# Swaps in a nanobody directed at blasticidin-S deaminase

The target was blasticidin-S deaminase from Alphaproteobacteria.

Target sequence: MSPDDAALIEAATATLARHYRPLWHTIAAAIRGRDGRIWTGLHLGATVGRLSICAEAVALGRAILEGDGAIDTMVAVRHPKPDEAERTPAVVSPCGACREMILDFDPTAHVIVPSADGSGLRRVPATLLLPVPYRR

Starting nanobody: EVQLVESGGGVVQPGGSLRLSCAASGSISDFLLMAWYRQAPGKQRELVALILSSGRTDSADSVKGRFTISRVNAKDTVYLQMNSLRPEDTALYYCYMIELRGTGLPGYWGQGTLVTVSS

Here is the predicted structure of the unmutated complex.
Amino acid sequence: MSPDDAALIEAATATLARHYRPLWHTIAAAIRGRDGRIWTGLHLGATVGRLSICAEAVALGRAILEGDGAIDTMVAVRHPKPDEAERTPAVVSPCGACREMILDFDPTAHVIVPSADGSGLRRVPATLLLPVPYRR
Amino acid sequence: EVQLVESGGGVVQPGGSLRLSCAASGSISDFLLMAWYRQAPGKQRELVALILSSGRTDSADSVKGRFTISRVNAKDTVYLQMNSLRPEDTALYYCYMIELRGTGLPGYWGQGTLVTVSS
């Protein structure tokens, strides 16, 4: 784990610790741009589920508005729901919609995700997570 | 697995001070984030203050300027200094830490220490 990747996970984790609210703010994301600056975002829950906004999209919006708009590395951390047996936050992979969004905005992006073999976290190219994206 | 033990809770009058301690069974220099949470009866657990591995701190708006989180790595202990206590600060206070272990992010909770602010 590089120091830069640890700092990114720390930023997402602190954002979630600060803002977690069951149903409404259950995931935080962090993006490191090409210039090394870090932008955070928070999941926006909604009564109508399809109106919910992924934390990754919120973080990306900040990176575009205030930073260089690049996704050098992205990470998301999720807090368990109150009725789940697990009580600790964890790094999660981006959902399919966020994988499309990441590649739309930065085809060279990397994402920190749980490894498939259960050994921990890996920083992987976003193209590995969505090798055949939707194209028009 | 890391165990966290809180201490320092008690009964105090409004305007008083208390210092909570959270002793870890392992080195706290390996933790990504250390925090204090509190839970009043009938309410959800809420963040009070956090300290990052970098040493940066943050706190909830309701306690800003009154509560200070700190750590002493040599003692594997995190502290919460609580000043100017108010009746609404009455709660069970929990220590929480997230470890960066290899590529995993295990988190740990203490059992809590009770703080009662009453005349």

All structures and binding effects described here were computed, and none was measured.

## G102H + L105F

In the binder's CDR3 loop, G102 grazed target M1 and L105 rested against target I9. With both swapped, predicted affinity fell. The model found no reliable pose, so neither enlargement could be singled out as the cause.

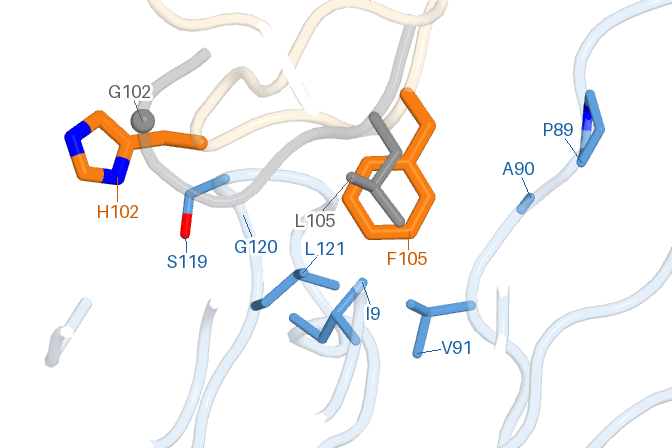
G102H + L105F near target I9, P89 and L121, with old side chains in gray, new ones in orange and target residues in blue. Dashes in these pictures mark polar contacts in a single prediction; a bond that most other predictions lack is treated as absent in the text.

## L105A

This candidate shortened the same CDR3 leucine that lay against target I9. It came out behind in the prediction and had no dependable pose. Alanine probably offered too little hydrophobic surface to replace leucine.

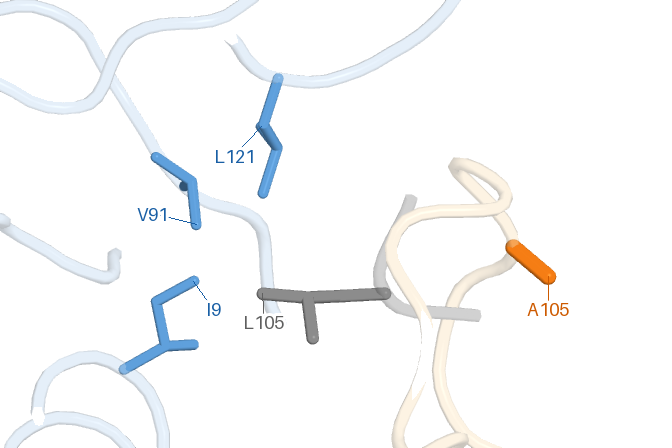
L105A overlaid on the earlier pose, with target I9, V91 and L121.

## D58K + T103H

D58 in CDR2 formed a salt bridge with target R18, while T103 in CDR3 hydrogen-bonded to the target backbone at S119, G120 and L121. The pair of swaps was expected to hurt. No clear pose emerged. Lysine would have replaced an attraction to the arginine with repulsion, although the histidine may also have contributed.

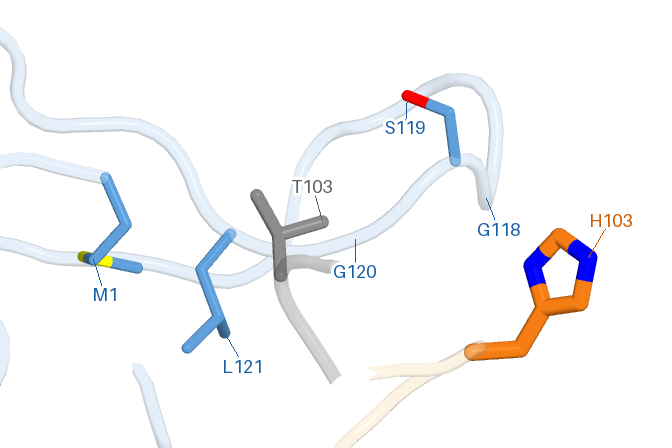
T103H overlaid on the earlier pose, with target M1 and G118 through L121.

## G107H

Histidine replaced a CDR3 glycine that only brushed target T88. The candidate was less likely to bind, by the model, and the starting design remained the incumbent. Its placement was uncertain, leaving no contacts to explain the loss.

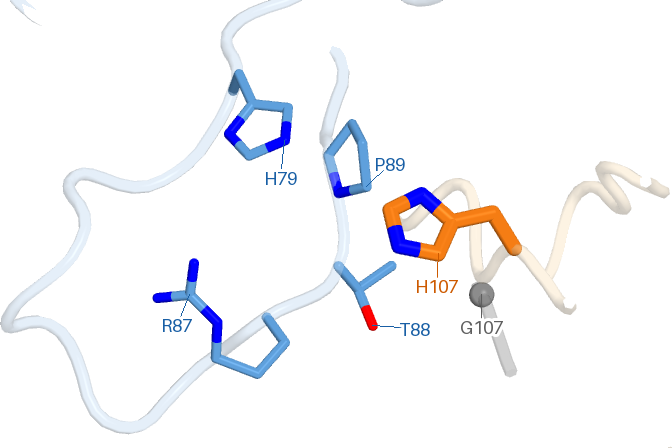
G107H beside target H79, R87, T88 and P89.

## L52E + G107E

Glutamates replaced L52 in CDR2, which leaned on target E10, and G107 in CDR3, at the edge of target T88. Predicted affinity rose, and the candidate became the incumbent.

Binder E107 lay against target P89, while E52 stayed on target E10 despite their like charges. Binder L100 gained target M1 and L121, and T103 made a backbone hydrogen bond with target V91. Binder L32 and L105 lost target I9, and L33 lost target T13. A reseated CDR3 may have outweighed the repulsion, but neither swap was tested alone.

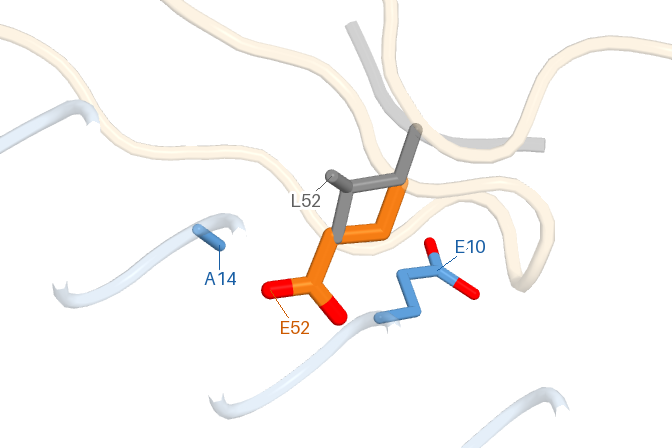
L52E beside target E10 and A14.

## S59D + G104M + L105Q

S59 in CDR2 had a backbone hydrogen bond to target R18. In CDR3, G104 skimmed target T88, P89 and A90, and L105 nestled against target V77, P89 and A90, bonding backbone to backbone with P89. Predicted affinity fell sharply with the three swaps, and no pose could be trusted. Placing polar glutamine on a nonpolar patch was one plausible cause.

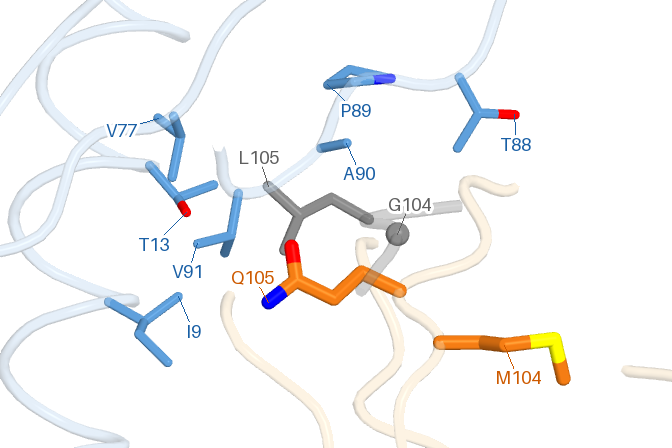
G104M + L105Q overlaid on the earlier pose, with target residues including V77, T88, P89 and A90.

## S53K

S53 in CDR2 hydrogen-bonded to target E10 through both backbone and side chain. The lysine version came out ahead in the prediction and was carried forward.

Binder K53 scarcely reached target E10, but neighbouring S54 took over both kinds of hydrogen bond. No salt bridge appeared. The benefit may have come from this handover, or from a positive charge easing the repulsion between binder E52 and target E10.

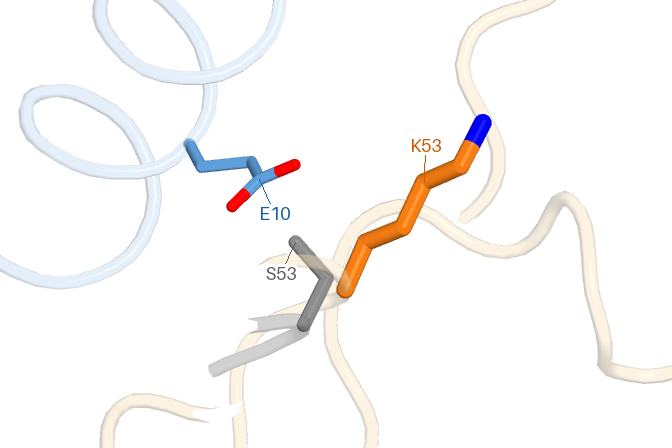
S53K beside target E10.

## L33Y

L33 in CDR1 sat against A14 on the target helix. Tyrosine in its place was expected to hurt badly, and the model could not settle on a pose. The space over this small alanine was probably too tight for an aromatic ring.

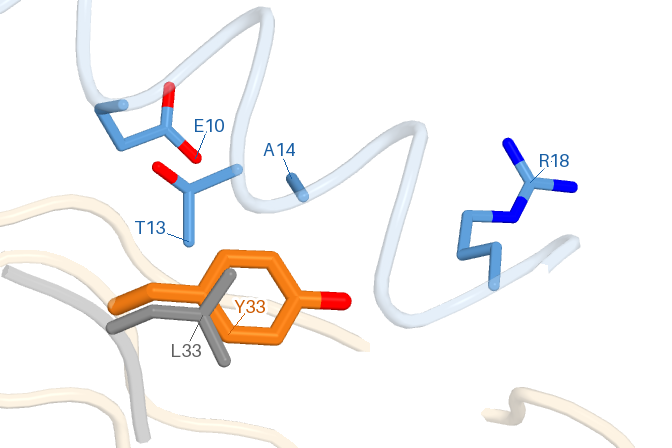
L33Y with target E10, T13, A14 and R18.

## L32Y + S59A + L105F

L32 in CDR1 touched target T13, S59 in CDR2 by now had no lasting contact, and L105 in CDR3 covered target V77, P89 and A90. The candidate came out far behind in the prediction, without a credible pose. Crowding by the rings seemed likely. L105F had now appeared in two losing candidates, though never by itself.

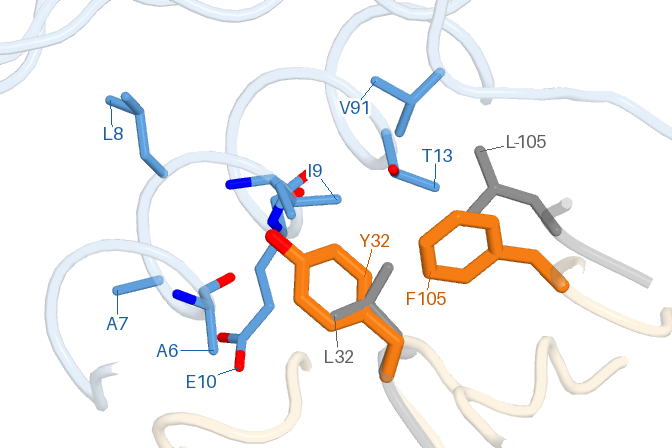
L32Y + L105F overlaid on the earlier pose, with target A6 through E10, T13 and V91.

## L33W + L105R

These swaps replaced the CDR1 leucine on target A14 and the CDR3 leucine on target V77, P89 and A90. By the model, binding became much less likely. No firm pose was available, but either swap could have been responsible: tryptophan was bulkier still than the earlier tyrosine, and arginine brought charge to a nonpolar patch.

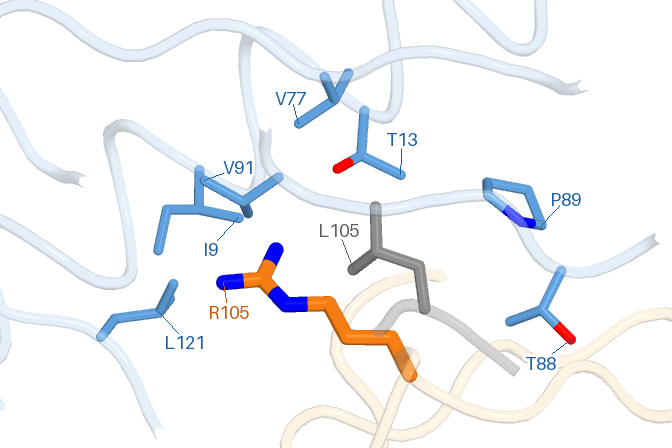
L105R overlaid on the earlier pose, with target residues including I9, V77, P89 and V91.

## P106L

P106 in CDR3 rested on target T88. Swapping it for leucine made predicted affinity fall steeply and left the pose unresolved. Since leucine is also nonpolar, the loss suggested that proline's compact shape or backbone restraint mattered, perhaps by positioning binder L105.

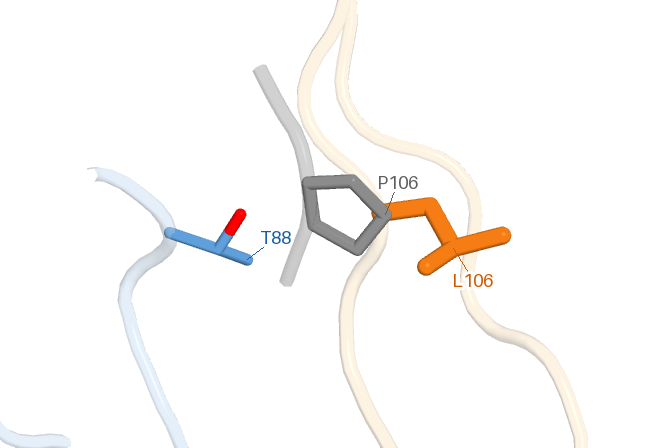
P106L beside target T88.

## S54T

S54 in CDR2 held target E10 through backbone and side-chain hydrogen bonds. Threonine came out behind in the prediction. It kept both kinds of bond, so the contacts did not explain the cost of the added methyl group.

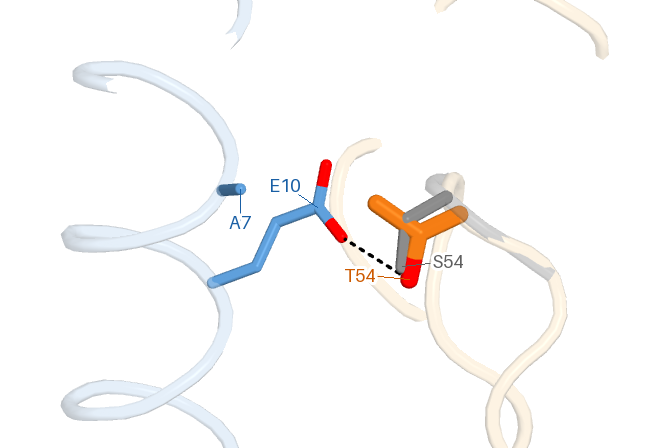
S54T with target A7 and E10.

## L50Q + G104K

L50 in CDR2 lay against target R18, and G104 in CDR3 lightly touched target P89 and A90. Together the swaps were expected to hurt, and the incumbent stood.

Binder K104 formed a salt bridge with target E86 and contacted T88 and A90, while binder L105 gained target T13. However, Q50 had no stable partner, binder E52 lost target A14, and S54 lost its hydrogen bonds to target E10. The loosening of CDR2 apparently cost more than the new salt bridge supplied.

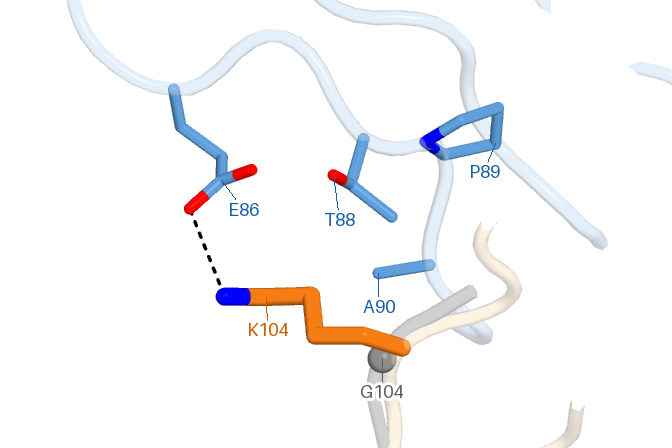
G104K with target E86, T88, P89 and A90.

## L32K + K53Y + S54H

L32 in CDR1 contacted target T13, while in CDR2, K53 grazed target E10 and S54 hydrogen-bonded to it. Predicted affinity fell a long way, and the binder could not be placed with confidence. Losing both a nonpolar contact and the serine hydroxyl could have accounted for this, but the three effects were inseparable.

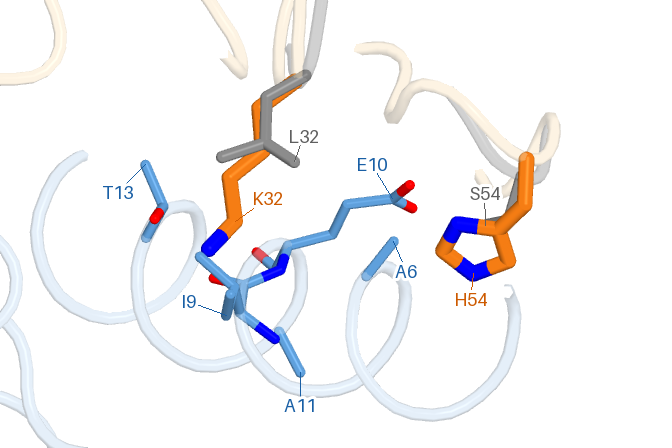
L32K + S54H overlaid on the earlier pose, with target A6, I9, E10, A11 and T13.

## L32I + G104K

This candidate changed the CDR1 leucine on target T13 and the CDR3 glycine bordering target P89 and A90. It was more likely to bind, by the model, and became the incumbent.

Binder I32 touched target E10 as well as T13, and K104 lay along target T88 without the salt bridge seen earlier. Added packing at either site may have helped. The result also pointed to L50Q as the likelier liability in the previous pairing with G104K.

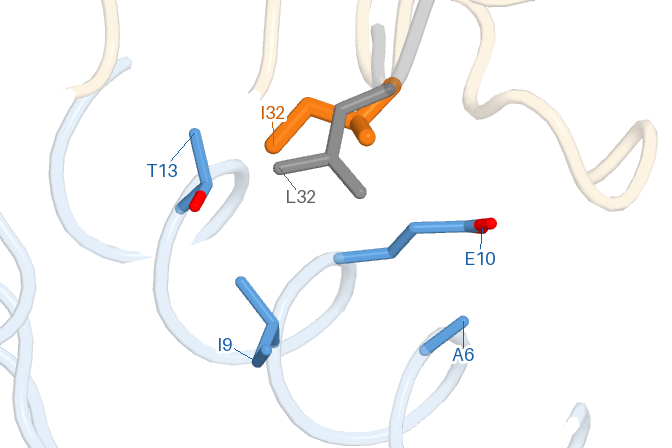
L32I with target A6, I9, E10 and T13.

## D30G

D30 in CDR1 had no persistent contact with the target. With glycine there, predicted affinity was essentially unchanged, and the incumbent was kept. G30 likewise found no partner, consistent with a position outside the interface.

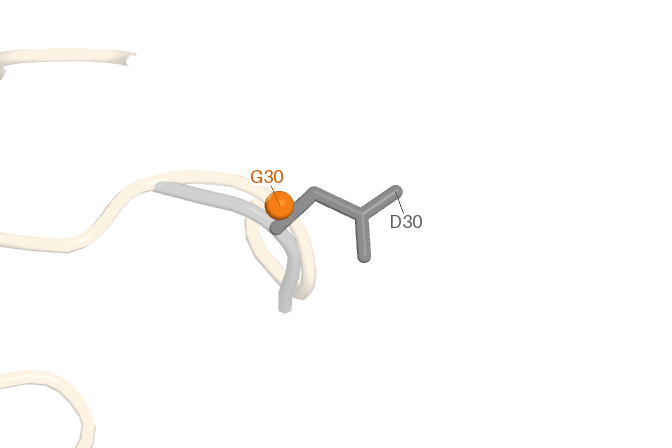
D30G, with no target residue close enough to be drawn.

## L50K

In the incumbent, L50 of CDR2 rested on target A14. The lysine candidate came out behind in the prediction.

Binder K50 formed a salt bridge with target E10, and the pose shifted. Binder I32 traded target T13 for A6 and I9, L33 traded target A14 for E10, and framework L47 lost target R18. The ion pair seemingly could not repay the disturbed packing along the helix.

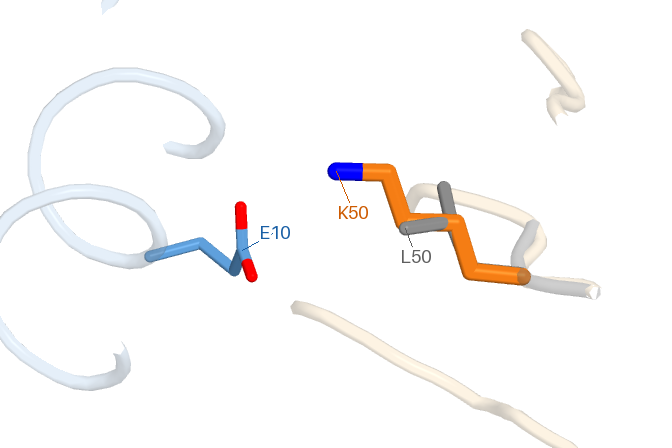
L50K beside target E10, with the old binder overlaid on the new pose.

## D30G + F31L + T103A

Neither D30 nor F31 in CDR1 engaged the target consistently. T103 in CDR3 shared a backbone hydrogen bond with target V91 and touched target P114, G120 and L121. Predicted affinity rose, and all three swaps were kept.

Binder A103 retained the bond to target V91 and the contact with P114, but gave up G120 and L121. Binder K53 gained a backbone hydrogen bond to target E10, and L100 reached target I9. The smaller alanine may have let CDR3 settle more closely. D30G had been neutral alone, but an indirect effect of F31L remained possible.

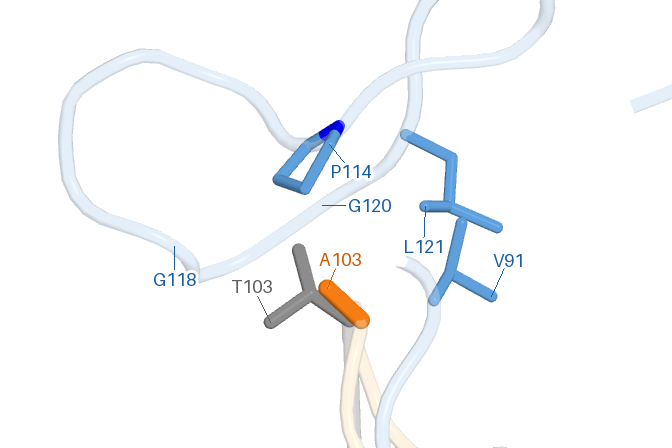
T103A with target V91, P114, G118, G120 and L121.

## What the predictions favored

The best design carried D30G + F31L + L32I + L52E + S53K + T103A + G104K + G107E. It came out far ahead of the start in the prediction, with a confidently modelled interface.

Final nanobody: EVQLVESGGGVVQPGGSLRLSCAASGSISGLILMAWYRQAPGKQRELVALIEKSGRTDSADSVKGRFTISRVNAKDTVYLQMNSLRPEDTALYYCYMIELRGAKLPEYWGQGTLVTVSS

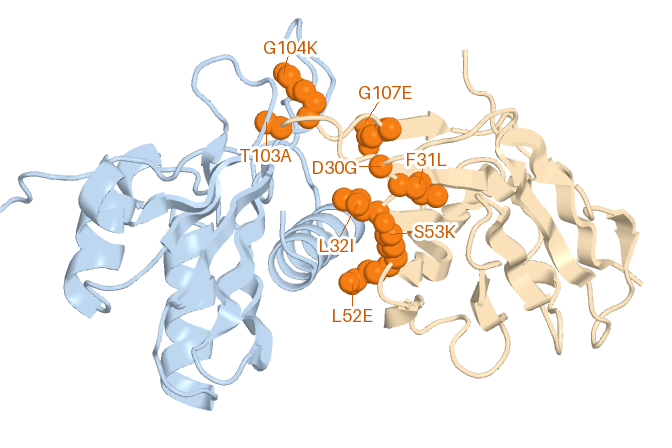
The whole final complex, with the target in pale blue, the binder in pale orange and side chains that differ from the start as orange spheres.

Along the target helix, the predictions favored medium-sized aliphatic side chains, with binder I32, L33 and L50 covering target T13 and A14. Polar contacts flanked this patch: binder S54 hydrogen-bonded to target E10, and binder D58 paired with target R18. Serine was preferred to threonine at binder position 54, and lysine to serine at 53.

In CDR3, the predictions favored leucine at 105 against target V77, P89 and A90, proline at 106 against target T88, and backbone hydrogen bonds to target P89 and V91. Binder L100 added nonpolar contact with target M1, I9 and L121. Small A103 and the longer K104 and E107 suited the loop, although each entered alongside other swaps.

The changes to avoid, by the model, were aromatic bulk at binder position 33, polar or charged residues at 50, and replacement of L105 or P106, with some of that evidence coming from combined swaps. New salt bridges did not raise predicted affinity in candidates that also gave up established contacts on the target helix.